Student: An asparagine, lying beside an isoleucine in a loop, marks our site on a helix-turn-helix-domain containing protein from Apiospora.

The target sequence: MSSLYDISIPVYTDITKTAVSILKKGEEHFKSQGKDTAELLKLKIADDMLPLNMQILIIVMTGRKLVERVANAAPVDTPINQEYTLAELQGLLDAQLAELAKVDRAQVDGREQTEVPCKFGPEEYKSSALDYVSGYPIPTGYFHLNMLYALLRGAGVPLGKRDYMAEFMKKMTKA

The starting minibinder: GIKEIQDKILKFLTSNFPERLSDPKNYEALRNGIRSVNPNSDKDKKKLWELQKLIQGGSQSDLDVIYEELEKFVKELKEAQ

Predicted starting complex, target first:
């Protein structure tokens, strides 16, 4: 069975690195087309779905909740009900990578069966930390990363699956 | 105005979370908090406006995020007292 650390922190680190990479490609593409990069932040699939800036903020917020639960760390607030520039959002993702890098395996491993809470709207759940990780922050992180990718690709940013997979596949060896 | 925004947020809360609230006192605290926004506080009005935007933009895909932000907002209003 994988360690709580191995199924959580490196996985979310790769999600965050991928968000950094594809957002940077989005920025470069808009600049190359003479487009205002602030328009990236407003990209939406539908009027009743969250725009690109909120996809990034939720990736950061979810990563902070992951660390709080698996490392029993103090909560870190992510104010999402305010405006951010593209540079500020990129800074939040970079800060998230730094926060994830500080998590020591010893803070996490051994806590697999520790009961942790999870809220989903008004619904309150509790589970082992192991079941929490696979049930909430990891699928949430992927959901919003996929939304980020789709918004950028739909806006014409030249992304492919290779761009998405690159960070995840670095641990694998070419045969 | 502010009243129209408050009414929209309250309708959203009632429509999406009535049977899912774990504690009726928490639901009532959310409603009272949203209603209590000081119309002379530009900071609180801006936050209320951004909450309405979040609700409008995320109503189908992100109910958990919206509910958490409503709770944070009400908590912040109470603590500013």
């Amino acid at each position: 069975m994988s360690s709580l650390y191995d199924i959580s922190i490196p996985v979310y680190t790769d999600i965050t690195k991928t968000a950094v990479s594809i957002l940077k490609k989005g920025e470069e593409h808009f600049k190359s087309q003479g487009k205002d990069t602030a328009e990236l932040l407003k990209l939406k699939i539908a009027d009743d779905m969250l725009p690109l800036n909120m996809q990034i903020l939720i990736i950061v917020m979810t990563g902070r909740k992951l660390v709080e639960r698996v490392a029993n760390a103090a909560p870190v607030d992510t104010p999402i009900n305010q405006e951010y520039t593209l540079a500020e959002l990129q800074g939040l993702l970079d800060a998230q990578l730094a926060e994830l890098a500080k998590v020591d395996r010893a803070q996490v491993d051994g806590r697999e069966q520790t009961e942790v809470p999870c809220k989903f709207g008004p619904e309150e759940y509790k589970s082992s930390a192991l079941d929490y990780v696979s049930g909430y922050p990891i699928p949430t992180g992927y959901f919003h990363l996929n939304m980020l990718y789709a918004l950028l690709r739909g806006a014409g940013v030249p992304l492919g699956k290779r761009d998405y997979m690159a960070e995840f596949m670095k641990k694998m060896t070419k045969a | 105005g502010i009243k129209e925004i408050q009414d929209k947020i309250l309708k959203f809360l009632t429509s999406n979370f009535p049977e899912r609230l774990s504690d009726p006192k928490n639901y009532e605290a959310l409603r009272n908090g949203i209603r209590s926004v000081n119309p002379n506080s530009d900071k609180d009005k801006k936050k209320l406006w951004e909450l309405q935007k979040l609700i409008q933009g995320g109503s189908q895909s992100d109910l958990d995020v919206i509910y958490e932000e409503l709770e944070k907002f009400v908590k912040e209003l109470k603590e500013a007292q």

What can we know about this pair?

Tutor: Only what modelling suggests: the structures and the effects on binding are all computed, and none has been tested experimentally. The starting binder has no reliable pose.

Student: The first round is E50T, in the binder's helix 4, with no dependable contacts to go on. Does it make the binder weaker?

Tutor: No, stronger, by prediction. A pose emerges, with T50 hydrogen bonding to the target's N81. A short, neutral hydroxyl side chain may suit that amide better than a long acid. This becomes the running best.

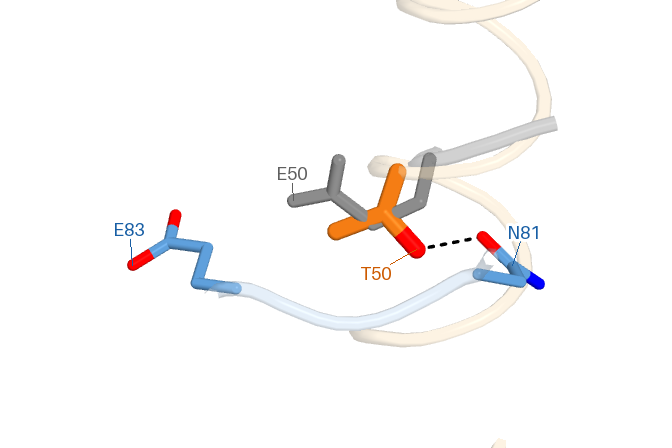
E50T with the target's N81 and E83; in close-ups the old side chain is gray, the new one orange and target residues blue. Each close-up shows one of several predicted models, with close polar atoms joined by dashes; the text counts only contacts that most of the models share.

Student: The binder's V74, in helix 5, has no steady contact. Any binding penalty from V74R?

Tutor: Yes, a large predicted penalty, and the pose becomes uncertain. Contacts don't explain it; perhaps arginine disturbs the binder's own packing.

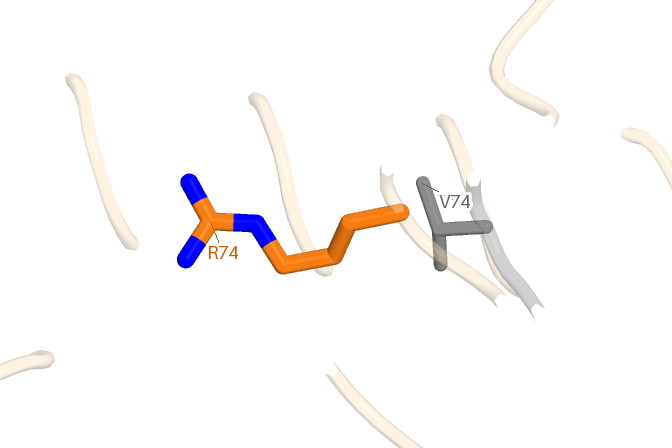
V74R, with no target residue near enough to draw.

Student: E69, also in helix 5, rests against the target's I80. Good or bad for binding: E69Y?

Tutor: Very bad in the model, which cannot place the binder. The ring may be too bulky there.

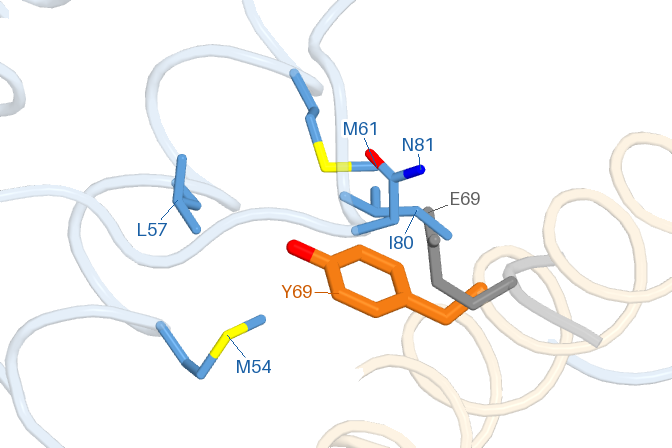
E69Y with the target's M54, L57, M61, I80 and N81.

Student: The binder's loop residue D62 leans on the target's L50 and hydrogen bonds to its H144. Claim: D62N binds better than the running best. Agree or disagree?

Tutor: Disagree; it's predicted to bind far worse, with no settled pose. Asparagine keeps the shape, so the acid's charge probably matters.

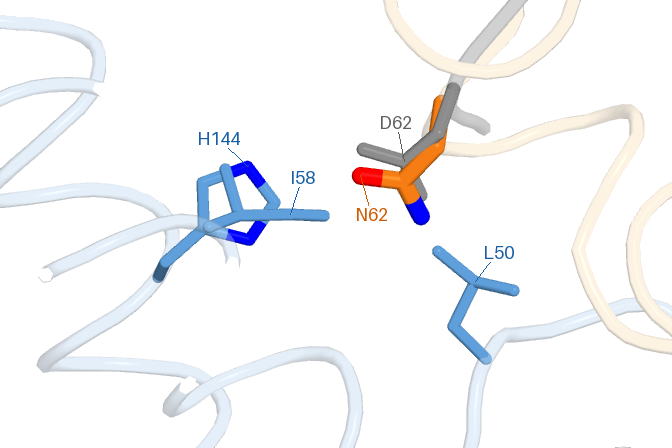
D62N with the target's L50, I58 and H144.

Student: Back to E69 and its contact with the target's I80. Would E69I hurt how the binder sticks?

Tutor: Yes, it's predicted to hurt badly, leaving no clear pose. With two unlike replacements faring poorly, I infer that glutamate's flexibility or charge is useful.

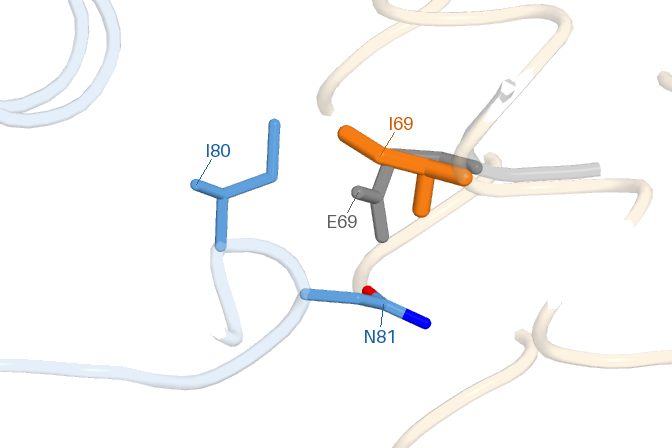
E69I, laid onto the earlier pose, with the target's I80 and N81.

Student: Next is W49F+T50K+G58P+K72E. W49 has no steady contact, T50 bonds to the target's N81, and G58 brushes its D48, M49 and L50. K72 forms a salt bridge with its D77 and bonds to its T78 backbone. Gain or loss?

Tutor: A large predicted loss, and the pose dissolves. This round alone can't apportion blame among the changes.

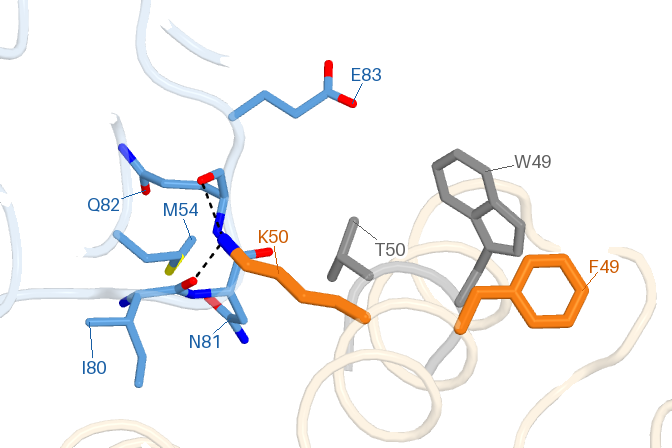
T50K and W49F with the target's M54, I80, N81, Q82 and E83.

Student: Y67, in helix 5, lies against the target's G121 and P122. Does Y67Q weaken binding?

Tutor: Yes, the model has it much weaker, without a trustworthy pose. Glycine and proline offer a surface that a flat ring probably covers better than glutamine can.

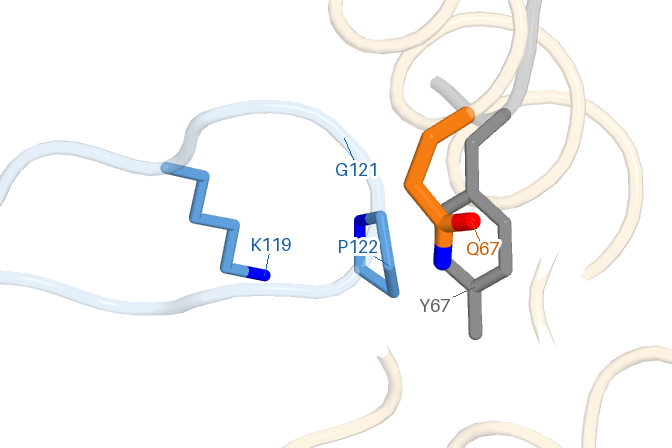
Y67Q with the target's K119, G121 and P122.

Student: Any penalty from K72E alone, where helix 5 meets the target's D77 and T78?

Tutor: Yes, a heavy computed penalty, and no firm placement. An acid facing D77 likely turns attraction into repulsion. This could account for the combined variant's loss, though it doesn't clear the other changes.

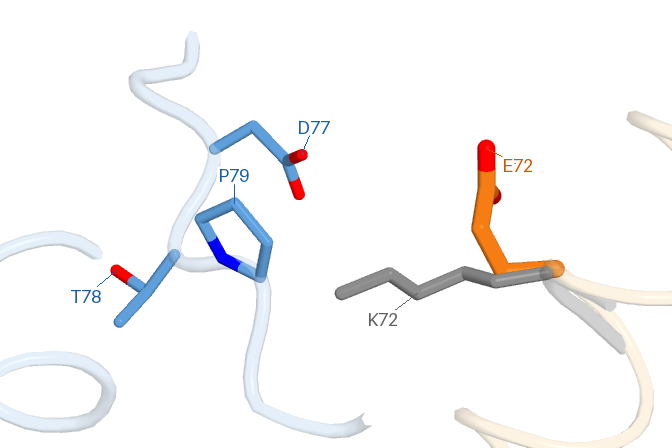
K72E, laid onto the earlier pose, with the target's D77, T78 and P79.

Student: Good or bad: Y67L, at the tyrosine covering the target's G121 and P122?

Tutor: Very bad, as predicted, with the pose unresolved. Neither polar glutamine nor greasy leucine substitutes, which points to tyrosine's ring or hydroxyl.

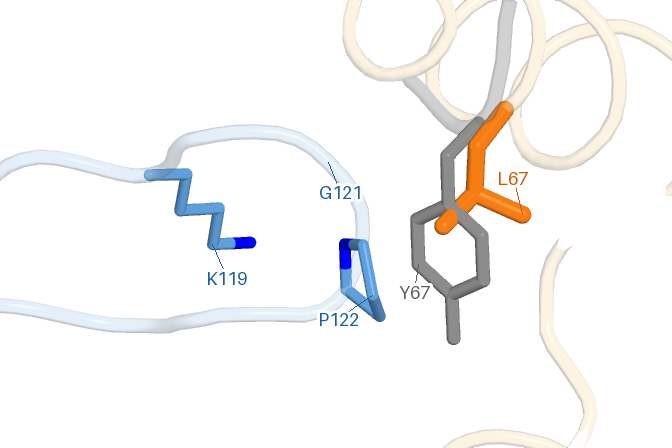
Y67L with the target's K119, G121 and P122.

Student: T50 supplies that hydrogen bond to the target's N81. Claim: T50P beats the running best. Agree?

Tutor: Disagree; expect far worse binding and no definite pose. Proline lacks the hydroxyl and may also distort helix 4.

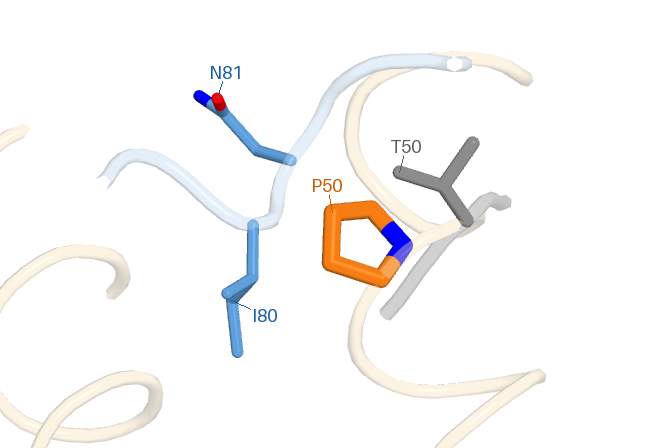
T50P with the target's I80 and N81.

Student: The binder's L54, in helix 4, nestles against the target's L50 and M54. Would L54K hurt?

Tutor: Yes, severely, the prediction says, and the binder loses its place. Pushing a charge against two hydrophobic side chains is probably costly.

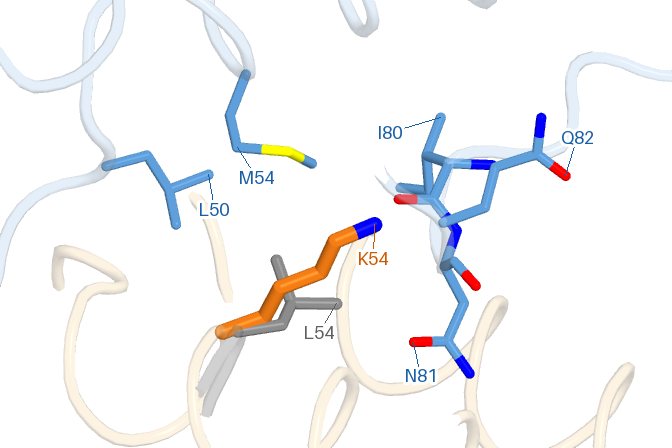
L54K, laid onto the earlier pose, with the target's L50, M54, I80, N81 and Q82.

Student: F73, in helix 5, has no consistent target contact. Would F73Y be a gain or a loss?

Tutor: A large modelled loss, with no convincing pose. The contacts give no reason; possibly the binder's interior can't accommodate the hydroxyl.

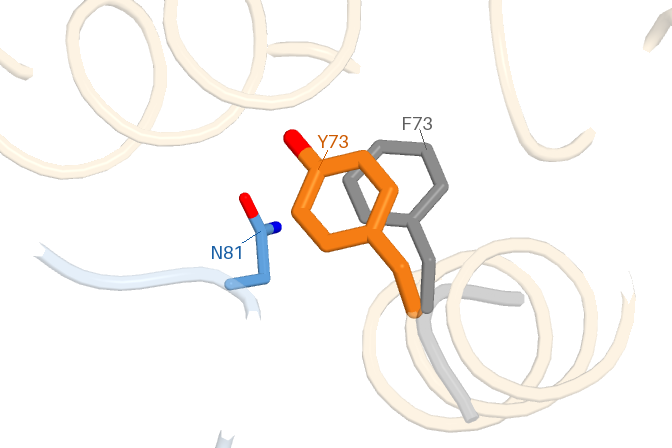
F73Y with the target's N81.

Student: K47, in helix 4, shares a backbone hydrogen bond with the target's N81. Does K47V make a weaker binder?

Tutor: Yes, far weaker by prediction, and the pose is in doubt. Valine is less comfortable in helices, so it might unsettle the geometry of that bond.

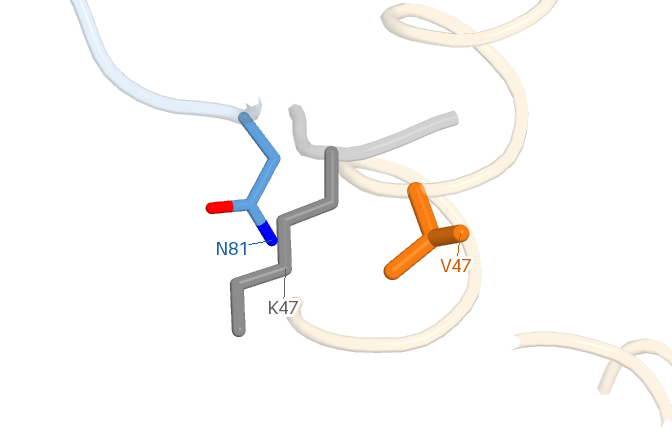
K47V with the target's N81.

Student: The binder's L51, in the same helix, only grazes the target's N81. Any penalty from L51S?

Tutor: None; it's a predicted bonus, and the new running best. S51 has no steady contact, but the pose shifts. The binder's K8 gains a backbone hydrogen bond with the target's N81, and F12 settles against the target's M54 and I80. Meanwhile the binder's F17 leaves P122, and its G57 loses backbone bonds to M49 and L50. Removing bulk may let helix 1 sit better.

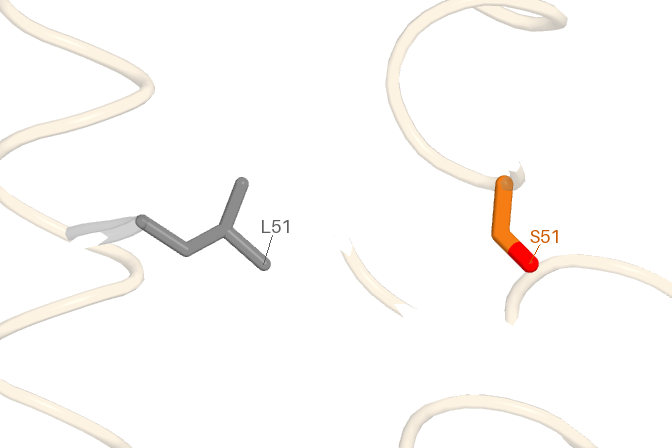
L51S, with the old binder laid onto the new pose and no target residue near enough to draw.

Student: Q56, in helix 4, just skims the target's D48. Good or bad: Q56L?

Tutor: Good, the model says, so we carry it forward. L56 still only skims D48, and the binder's V65 loses contact with the target's M61. Neither explains the gain.

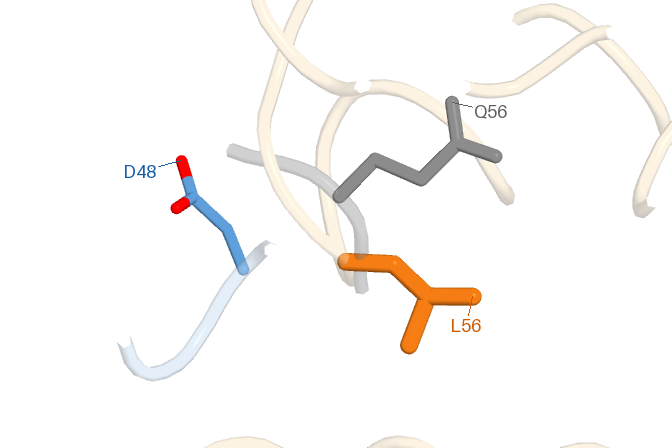
Q56L with the target's D48.

Student: I66, in helix 5, lightly touches the target's L50. Claim: I66A binds better than the running best. Agree?

Tutor: Disagree; the computed binding is far worse. A66 has no steady contact, and the binder's N16 leaves the target's P51, although E68 gains contact with its M61. Isoleucine may brace the binder's shape.

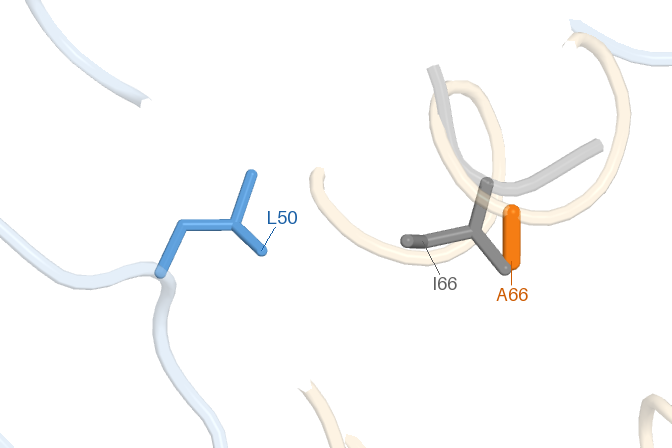
I66A with the target's L50.

Student: Would K3E+K46E+Q52M+L63A hurt? These lie in helices 1, 4 and 5, and none holds a steady target contact.

Tutor: No, it should help, by prediction, and it becomes the running best. The new residues make no steady contacts either. Overall charge or helix stability might be responsible, but no single change can be credited.

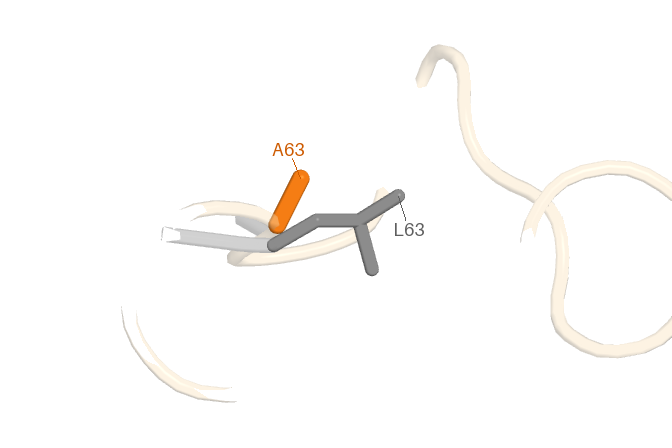
L63A, with no target residue near enough to draw.

Student: E68, in helix 5, forms a salt bridge with the target's K65. Is E68A a gain or a loss?

Tutor: Neither one; predicted binding is about the same. A68 loses the contact, suggesting the bridge adds little. The running best keeps E68.

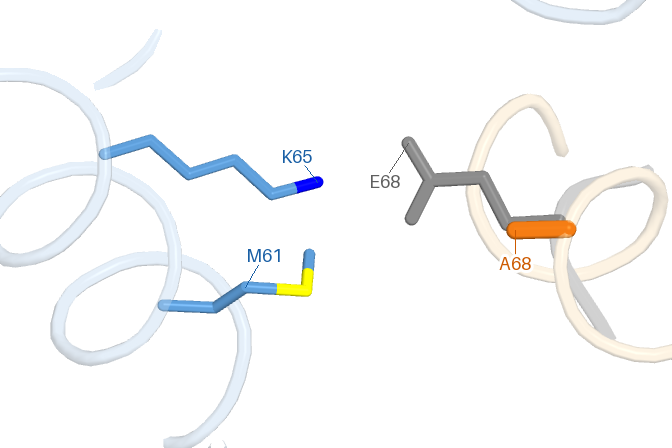
E68A with the target's M61 and K65.

Student: Which design comes out best overall?

Tutor: The one carrying K3E+K46E+E50T+L51S+Q52M+Q56L+L63A. It has a confidently modelled interface and is predicted to bind far better than the start.

Its sequence: GIEEIQDKILKFLTSNFPERLSDPKNYEALRNGIRSVNPNSDKDKEKLWTSMKLILGGSQSDADVIYEELEKFVKELKEAQ

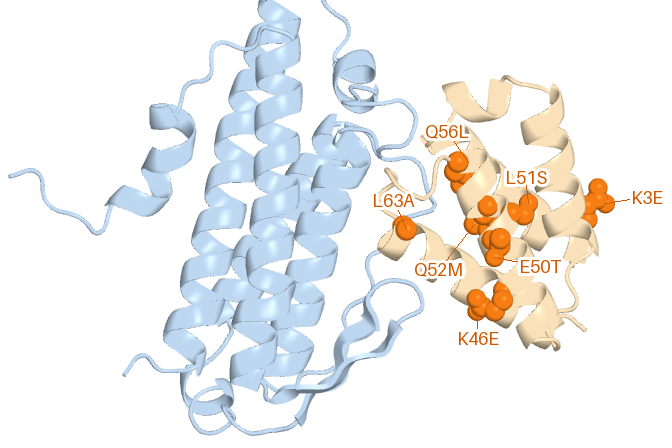
The final complex, with the target pale blue, the binder pale orange and side chains that differ from the start as orange spheres.

Student: So what does this target want from a binder?

Tutor: The predictions favor covering its hydrophobic patches: the binder's F12 on M54 and I80, F17 on L50, V65 on I58, and N16 on L50 and P51. The target's N81 takes a backbone hydrogen bond with the binder's K8, and its Y136 bonds to D64. Binder acids E19, E71 and E68 meet the target's K44, K119 and K65, though that last bridge looks dispensable.

They also favor binder tyrosine 67 over the target's G121 and P122, aspartate 62 by its L50, and glutamate 69 against its I80. Threonine suits binder position 50, small serine 51 and leucine 56. Those preferences, apart from leucine 56, come from rounds on the earlier pose, so they may not all transfer.

The predictions argue against proline at binder position 50, valine at 47, lysine at 54 and an acid at 72. They also caution against disturbing I66, F73 or V74, which seem to matter despite having little contact with the target.